# Fitting a helical minibinder to a STAS/SEC14 domain

A binder for this site must cover greasy side chains while accommodating the charged groups beside them. The target, a STAS/SEC14 domain-containing protein from an unclassified Hymenobacter, presents loops bearing tryptophan and arginine next to helices of mixed polarity. The structures and the gains or losses in binding described here all come from computation, and none is confirmed by experiment.

Target sequence: MNLRLLHAGPYLTTYYDSHNDWLYADWQGELTLPAAQAASLDFVRCYLHHSYPRVLNSNALVTSVSWDVTPWLAQEVLPAMEFAGVQQLAWVCAPALRGRHMAQEIANRLPHMSLTLFSDLEEAVAWLQRTRADCSSGCARPPRRPTIQAQMETAFQRLTHQVTAQQFEAKNTISY

Starting binder, 64 residues: MDLIDEYLEALKKAKTKEEMQEIYEDFIEKIESAKSDGKITDEEESEYMHLFFSALLQKYEELQ

Modelled complex:
């Protein structure tokens, strides 16, 4: 791997791997819904002006996940990533977390994305490298069409407003 | 399949995300206890997890 840092936050660090030509999303810590929502915005932002069809997503350093994080990602984030042109996602699950089954059910619902679960980062890397052949068989990645670009910008703005409103409501609920 | 039927019915009746969270936590504790006590096999655990999380995702979508 030859990693270039794109974003670093308390729950997610995102790299571009220039050797493999994929995004590496390295999650960590206790993922409450607000924490996962904030980190997901930073990740989706990487796609506003770039296309990365392959993603290495690791939860290996995640210590807990609230029950509603994975369903929320499935409803709001993963469809946006599929729309943005993500074709292959390797998801490294922490062994102590029960989210593996939920993530598998989500994978069955994404018709344009190959999502595969792993318990080991090296297996995930090997899988992504092995499946690269279909993407490299004479296909260049075309520039994103202007209509798709406009839709992506709108989707990102919508997601930003949703997350900002939910985090504001969570703070006010605790006050009352 | 008595173990899973209770939780699938509870998910059908749930009306809020808070109810879903309670059902989820009870299910996970029950399955882990049953597996630890040797009352279910690895294959039964996998089937119960599949059925429960499929229903959980469906209910989550309905409450949005």
């Amino acid at each position: 791997m030859n990693l270039r840092l794109l974003h670093a936050g308390p729950y997610l660090t995102t790299y571009y791997d220039s050797h493999n030509d994929w995004l590496y999303a390295d999650w960590q810590g206790e993922l409450t819904l607000p924490a996962a929502q904030a980190a997901s915005l930073d990740f989706v932002r990487c796609y506003l002006h770039h296309s990365y069809p392959r993603v290495l997503n690791s939860n290996a350093l995640v210590t807990s996940v609230s029950w509603d994080v994975t369903p929320w990602l499935a409803q709001e984030v993963l469809p946006a990533m599929e729309f943005a042109g993500v074709q292959q996602l390797a998801w490294v699950c922490a062994p102590a977390l029960r989210g593996r089954h939920m993530a598998q059910e989500i994978a069955n619902r994404l018709p344009h994305m190959s999502l595969t679960l792993f318990s080991d980062l090296e297996e995930a890397v090997a899988w992504l490298q092995r499946t690269r052949a279909d993407c490299s068989s004479g296909c260049a990645r075309p520039p994103r069409r202007p209509t798709i670009q406009a839709q992506m910008e709108t989707a990102f703005q919508r997601l930003t407003h949703q997350v900002t409103a939910q985090q504001f409501e969570a703070k006010n609920t605790i006050s009352y | 399949m008595d173990l899973i039927d209770e939780y699938l019915e509870a998910l059908k009746k749930a009306k809020t995300k808070e109810e879903m969270q309670e059902i989820y936590e009870d299910f996970i504790e029950k399955i882990e206890s049953a597996k630890s006590d040797g009352k279910i096999t690895d294959e039964e655990e996998s089937e119960y997890m599949h059925l429960f999380f499929s229903a959980l995702l469906q209910k989550y979508e309905e409450l949005q």

Each step mutates the parent sequence, meaning the best binder so far, and is compared with it. Residues belong to the binder unless identified as the target's.

## The tryptophan loop and its neighbors

Step 1 puts alanine in place of Tyr60, in helix 3, and predicted affinity falls. The tyrosine lies against target Trp67, Pro71 and Trp72, whereas alanine reaches only the proline. A methyl group probably leaves too much of this nonpolar patch uncovered.

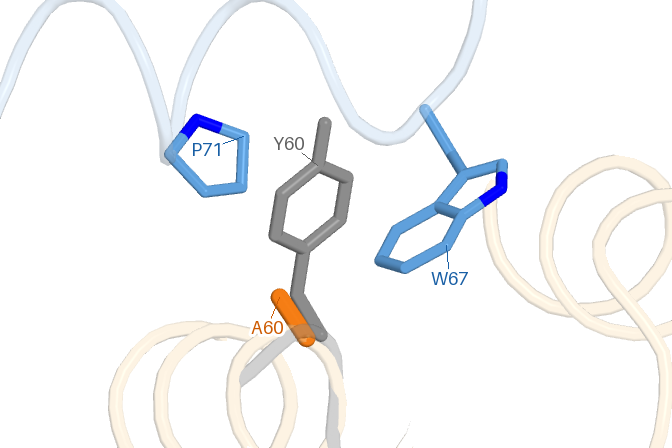
Alanine in place of Tyr60 near target Trp67 and Pro71, with the old binder overlaid on the new pose (old side chain gray, new orange, target blue). Only one of the repeated predictions is pictured each time, with dashes for its possible hydrogen bonds; the text goes by what most predictions agree on, which may be fewer bonds.

Step 2 combines isoleucine in place of Gln21 with glutamine in place of Ile28, both in helix 2. Predicted affinity decreases sharply. In the parent sequence, Gln21 hydrogen-bonds to target Trp67 and Ile28 rests against target Arg98. The variant cannot be placed reliably, so either exchange of polarity could be responsible.

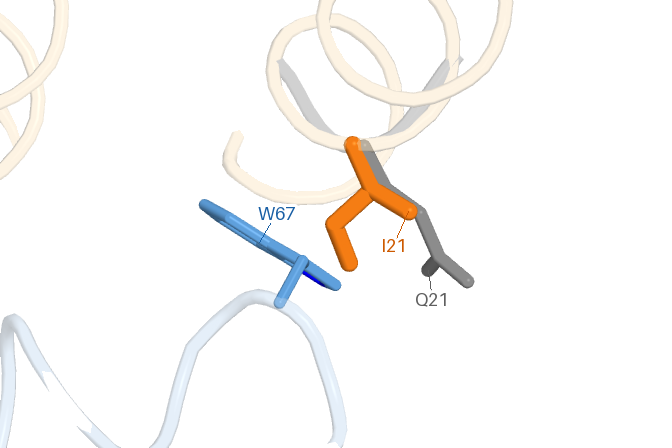
Isoleucine in place of Gln21 near target Trp67, overlaid on the earlier pose.

Step 3 introduces serine in place of Phe53 and valine in place of Leu56, and the binder is more likely to bind, by the model. Serine retains the contacts with target His101 and Met102. Valine settles against target Trp67 and Met102, which leucine only grazed, and Met49 now reaches target Arg98. Smaller side chains may let helix 3 seat more closely. Both mutations enter the parent sequence.

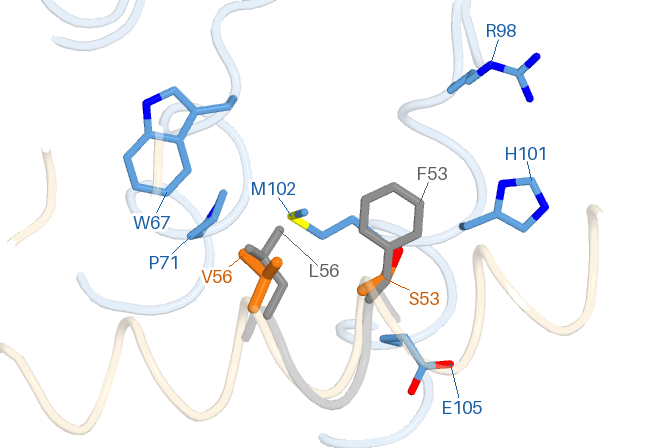
Serine in place of Phe53 and valine in place of Leu56, with target Trp67, Arg98, His101 and Met102.

In step 4, leucine in place of Lys17 and tryptophan in place of Tyr24 are expected to hurt considerably. Both helix 2 positions still touch target Trp67, and the larger ring also reaches target Met102. However, Met49 loses target Arg98 and Leu57 loses target Ile106, suggesting that the pair disturbs the fit of helix 3.

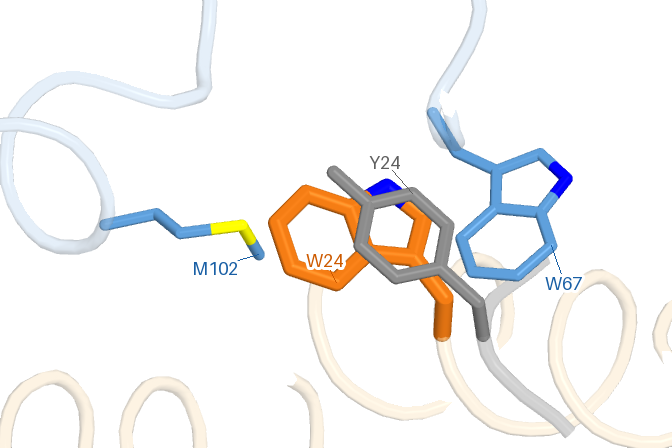
Tryptophan in place of Tyr24, with target Trp67 and Met102.

Step 5 tries asparagine in place of Tyr60, and predicted affinity falls steeply. The short amide keeps target Trp67 but gives up Pro71 and Trp72. The binder shifts, breaking the salt bridge from Glu45 to target Arg98 and loosening the hold of Met49 and Leu57. New hydrogen bonds from Lys17 and Gln21 to target Trp67 apparently cannot compensate.

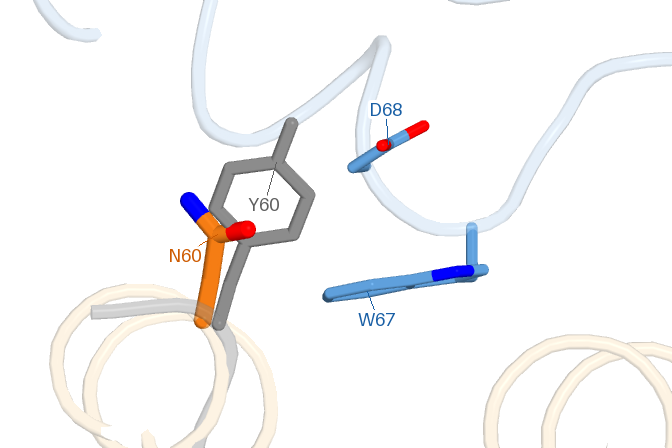
Asparagine in place of Tyr60 near target Trp67 and Asp68, with the old binder overlaid on the new pose.

Step 6 pairs arginine in place of Lys17 with leucine in place of Tyr60. Predicted affinity is about unchanged. Leucine touches only Trp67 of the tyrosine's target partners, while arginine leaves that tryptophan for a salt bridge with target Asp68. The ion pair may offset lost packing, but the binder also adopts a different pose. Neither mutation is kept.

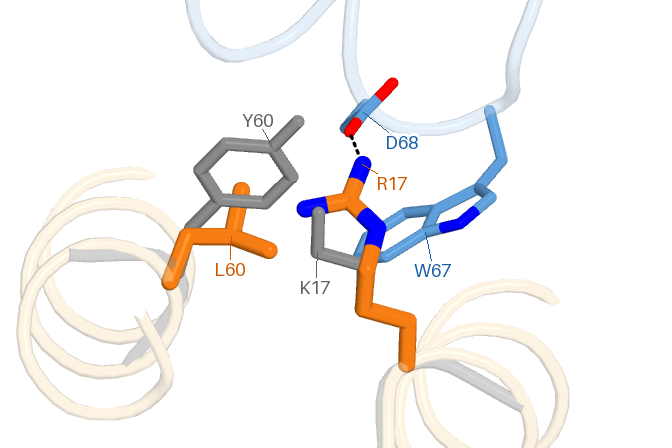
Arginine in place of Lys17 and leucine in place of Tyr60 near target Trp67 and Asp68, with the old binder overlaid on the new pose.

## The arginine loop and the target helices

With aspartate in place of Glu32 in step 7, predicted affinity rises. Either acid forms a salt bridge from helix 2 to target Arg98, so the contacts do not explain the gain, although a shorter chain may have less freedom to lose on binding. Asp32 joins the parent sequence.

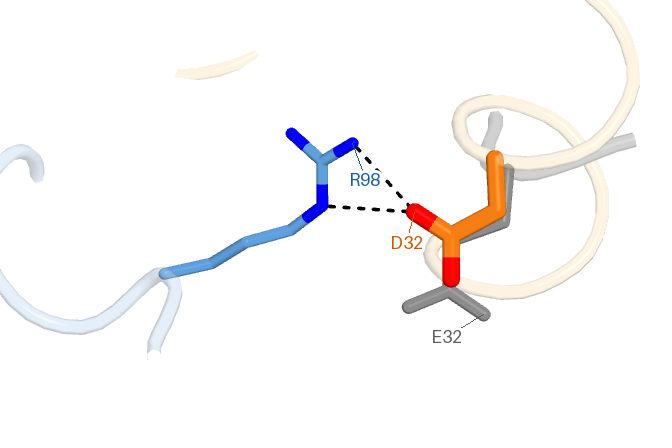
Aspartate in place of Glu32, with target Arg98.

Step 8 places tyrosine in place of Leu57 and proline in place of Gln64, leaving the binder far less likely to bind, by the model. Leucine spans target Pro71, Met102, Glu105, Ile106 and Arg109; tyrosine keeps only Pro71 and Arg109. At the binder's tail, proline loses glutamine's contact with target Gln75. The pose shifts, and the salt bridges from Asp32 and Glu45 to target Arg98 break. The rigid ring may fit poorly where leucine sat, though proline could contribute.

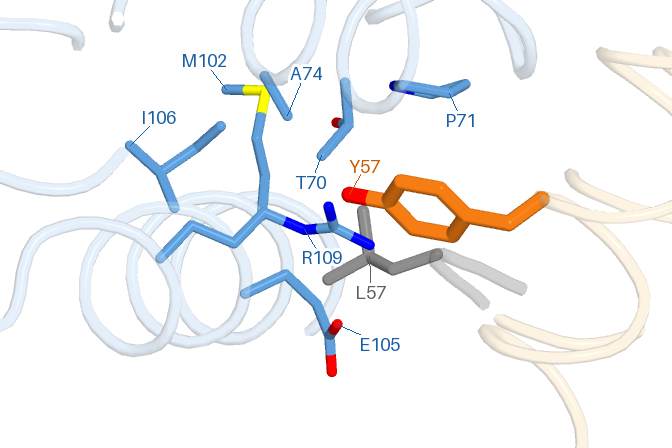
Tyrosine in place of Leu57, with target Pro71, Met102, Glu105, Ile106 and Arg109.

Step 9 tests methionine in place of Tyr60, and predicted affinity decreases greatly. Methionine covers target Trp67 and Pro71 but misses Trp72. New polar contacts appear, from positions 60 and 64 to target Gln75 and from Glu61 to target Arg109. A flexible chain may be a poor substitute for a flat ring, but the contacts do not explain so large a loss.

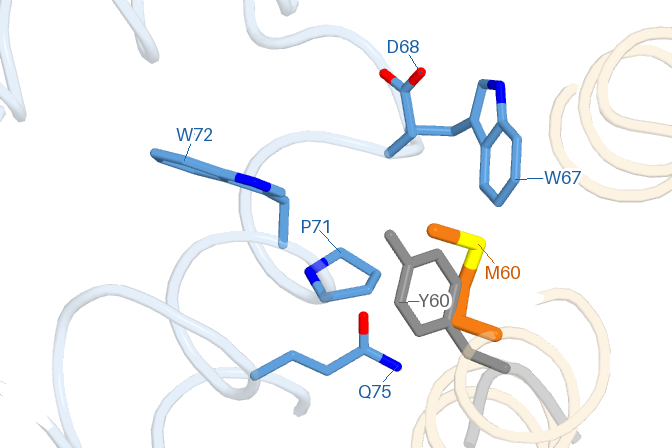
Methionine in place of Tyr60, with target Trp67, Pro71, Trp72 and Gln75.

In step 10, valine in place of Gln21 accompanies tyrosine in place of Met49. The pair is expected to hurt badly. Gln21 had lain against target Trp67, and Met49 against target Arg98 and His101, but the variant has no dependable pose. Valine's weak helix preference and tyrosine's bulk are both plausible causes.

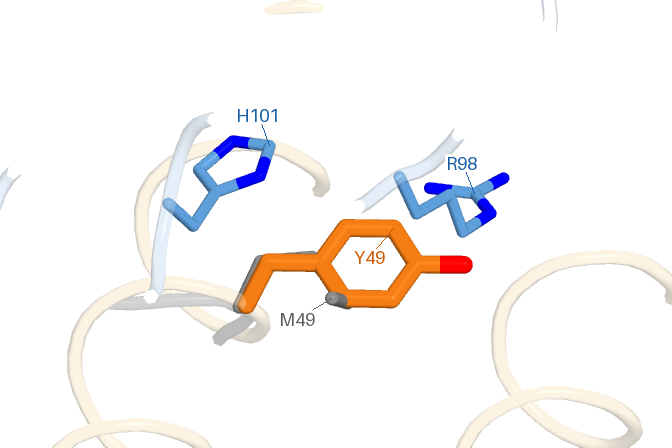
Tyrosine in place of Met49 near target Arg98 and His101, overlaid on the earlier pose.

Step 11 brings tryptophan in place of Ile28 and asparagine in place of Ser53, and predicted affinity falls. Position 28 still meets target Arg98 and position 53 still meets target Met102. Lys17 and Gln21 even gain hydrogen bonds to target Trp67. The contacts leave the loss unexplained, though both replacements add bulk.

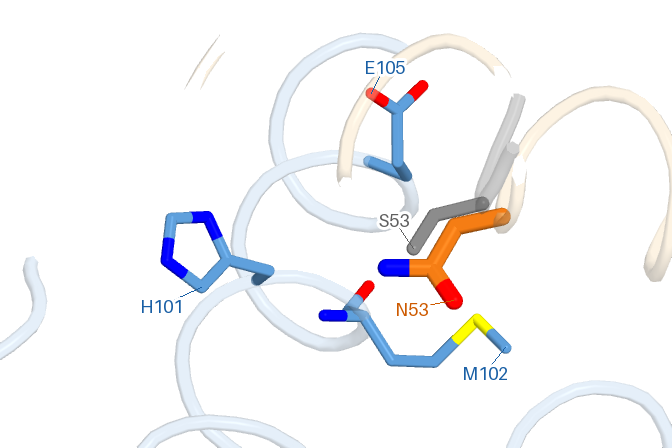
Asparagine in place of Ser53, with target His101, Met102 and Glu105.

Step 12 uses aspartate in place of Glu45 and serine in place of His50, both in helix 3. Predicted affinity increases. Aspartate preserves the salt bridge to target Arg98, while serine gives up histidine's hydrogen bond to target Glu105 and scarcely reaches the surface. Leu57 loses target Arg109, but Lys17 and Gln21 gain hydrogen bonds to target Trp67, and Gln21 touches target Ser66. Trimming these side chains may ease the overall fit. Both pass into the parent sequence, their separate effects unknown.

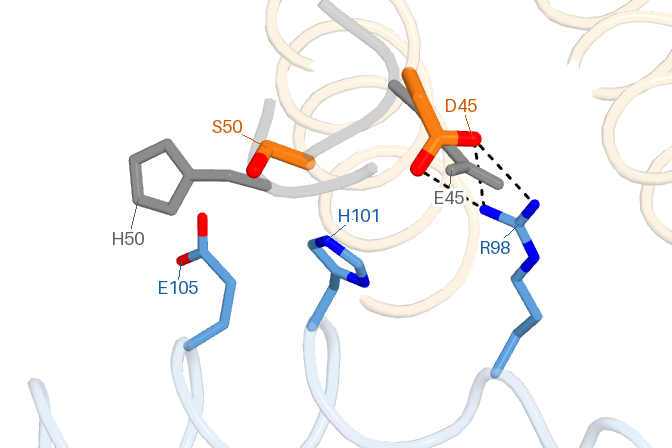
Aspartate in place of Glu45 and serine in place of His50, with target Arg98, His101 and Glu105.

## The binder's second and third helices

Arginine in place of Gln21, in step 13, leaves predicted affinity essentially level. Arginine still lies against target Trp67 but loses the hydrogen bond to its backbone and the contact with target Ser66. Lys17, Val56 and Tyr60 also shed contacts, while Ser54 and Leu57 gain them with target Arg109. These changes may cancel, and Gln21 stays.

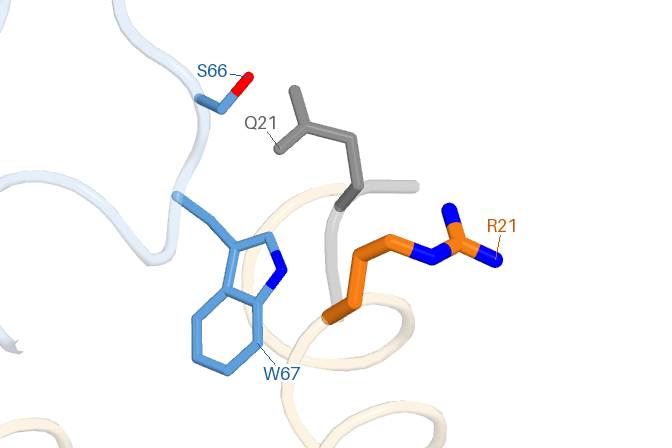
Arginine in place of Gln21, with target Ser66 and Trp67.

Step 14 makes two mutations, serine in place of Met49 and methionine in place of Ser53. The binder is less likely to bind, by the model. Position 49 keeps target His101 but no longer reaches Arg98, and Leu63 loses target Trp67. Met53 touches the same target residues as serine, His101 and Met102, so its extra length seems not to replace the packing lost one helical turn away.

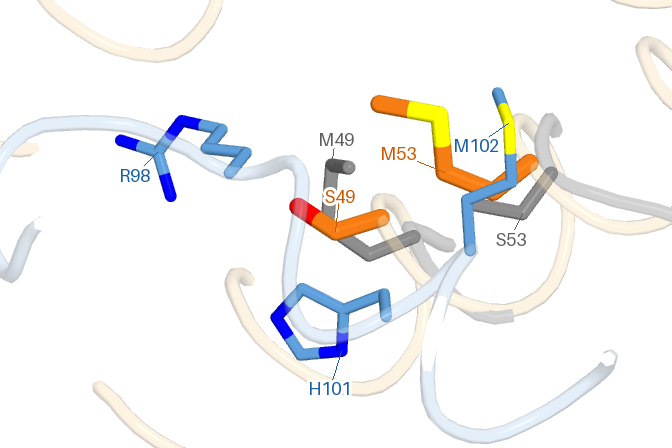
Serine in place of Met49 and methionine in place of Ser53, with target Arg98, His101 and Met102.

Step 15 restores glutamate in place of Asp32, with no appreciable change in predicted affinity. The salt bridge to target Arg98 persists, and the longer chain adds some packing against it. Aspartate's earlier advantage may therefore depend on its surroundings, which now include Asp45. The parent sequence retains Asp32.

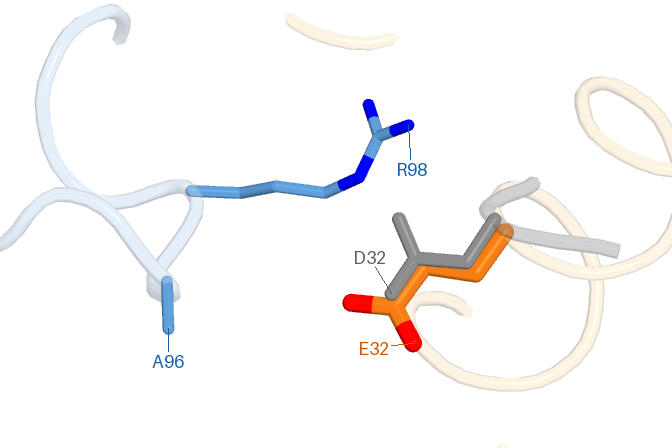
Glutamate in place of Asp32, with target Ala96 and Arg98.

Step 16 sets valine in place of Met20 and lysine in place of Tyr24, and predicted affinity falls a long way. Both original side chains lie against target Trp67, and the variant finds no trustworthy placement. Shortening one and charging the other probably spoils the nonpolar cradle for that ring.

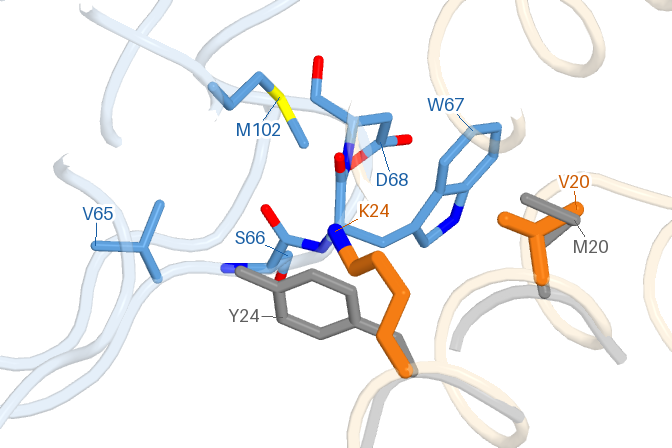
Valine in place of Met20 and lysine in place of Tyr24 near target Trp67 and Met102, overlaid on the earlier pose.

In step 17, aspartate in place of Ser53 and serine in place of Gln64 are expected to hurt. Aspartate hydrogen-bonds to the backbone of target Met102 but loses His101, and serine hydrogen-bonds to target Gln75, which glutamine only brushed. Gln21, Ile31 and Leu63 each lose a contact. Burying a charge beside methionine may cost more than the new bonds repay.

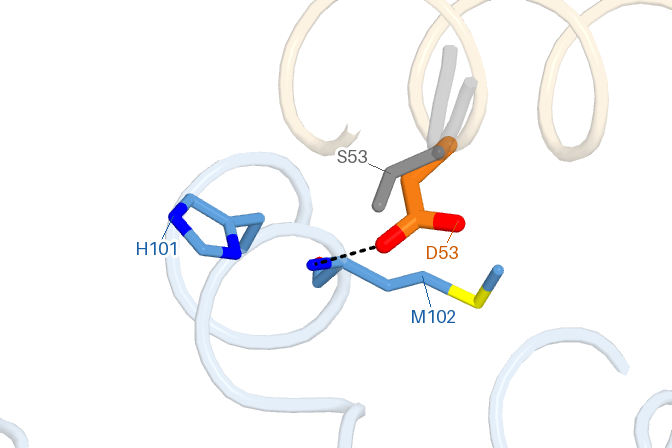
Aspartate in place of Ser53, with target His101 and Met102.

Step 18 puts aspartate in place of Glu18, in helix 2, and predicted affinity holds steady. Neither acid makes lasting contact with the target, which probably explains the indifference. The mutation is not adopted.

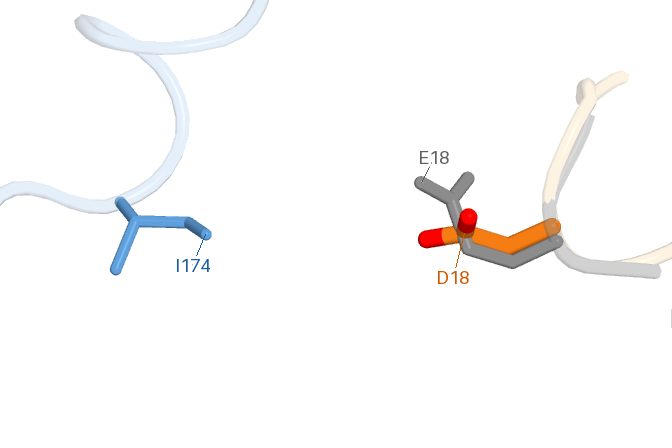
Aspartate in place of Glu18, with target Ile174.

## The complex as a whole

The best design comes from step 12 and differs from the start by Asp32, Asp45, Ser50, Ser53 and Val56. Its predicted affinity is far higher, and its interface is modelled with confidence.

Final sequence: MDLIDEYLEALKKAKTKEEMQEIYEDFIEKIDSAKSDGKITDEEDSEYMSLFSSAVLQKYEELQ

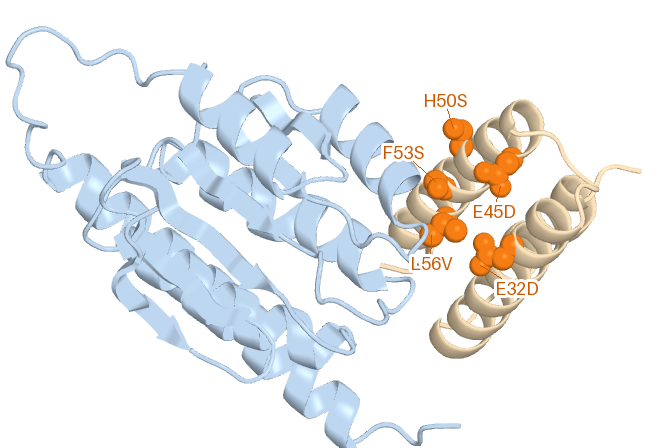
The final complex, with the target pale blue, the binder pale orange and side chains that differ from the start as orange spheres.

The predictions favor a binder that grips two protruding target residues. Target Trp67 is cradled by Met20, Tyr24, Val56, Tyr60 and Leu63, with hydrogen bonds from Gln21 and the backbone of Lys17. Tyrosine is preferred at position 60, where it also reaches target Pro71 and Trp72. Target Arg98 takes acids at positions 32 and 45, with nonpolar support from Ile28, Ile31 and Met49.

Between these anchors, the predictions favor compact side chains: serine at 50 and 53 and valine at 56, with Leu57 covering target Pro71, Met102 and Ile106. They argue against replacing Tyr60 on its own. They also disfavor larger aromatics at 24, 28, 49 or 57, branched nonpolar residues at 21, and anything bigger than serine at 53, although that evidence comes entirely from paired mutations. Extra hydrogen bonds alone do not reliably raise predicted affinity.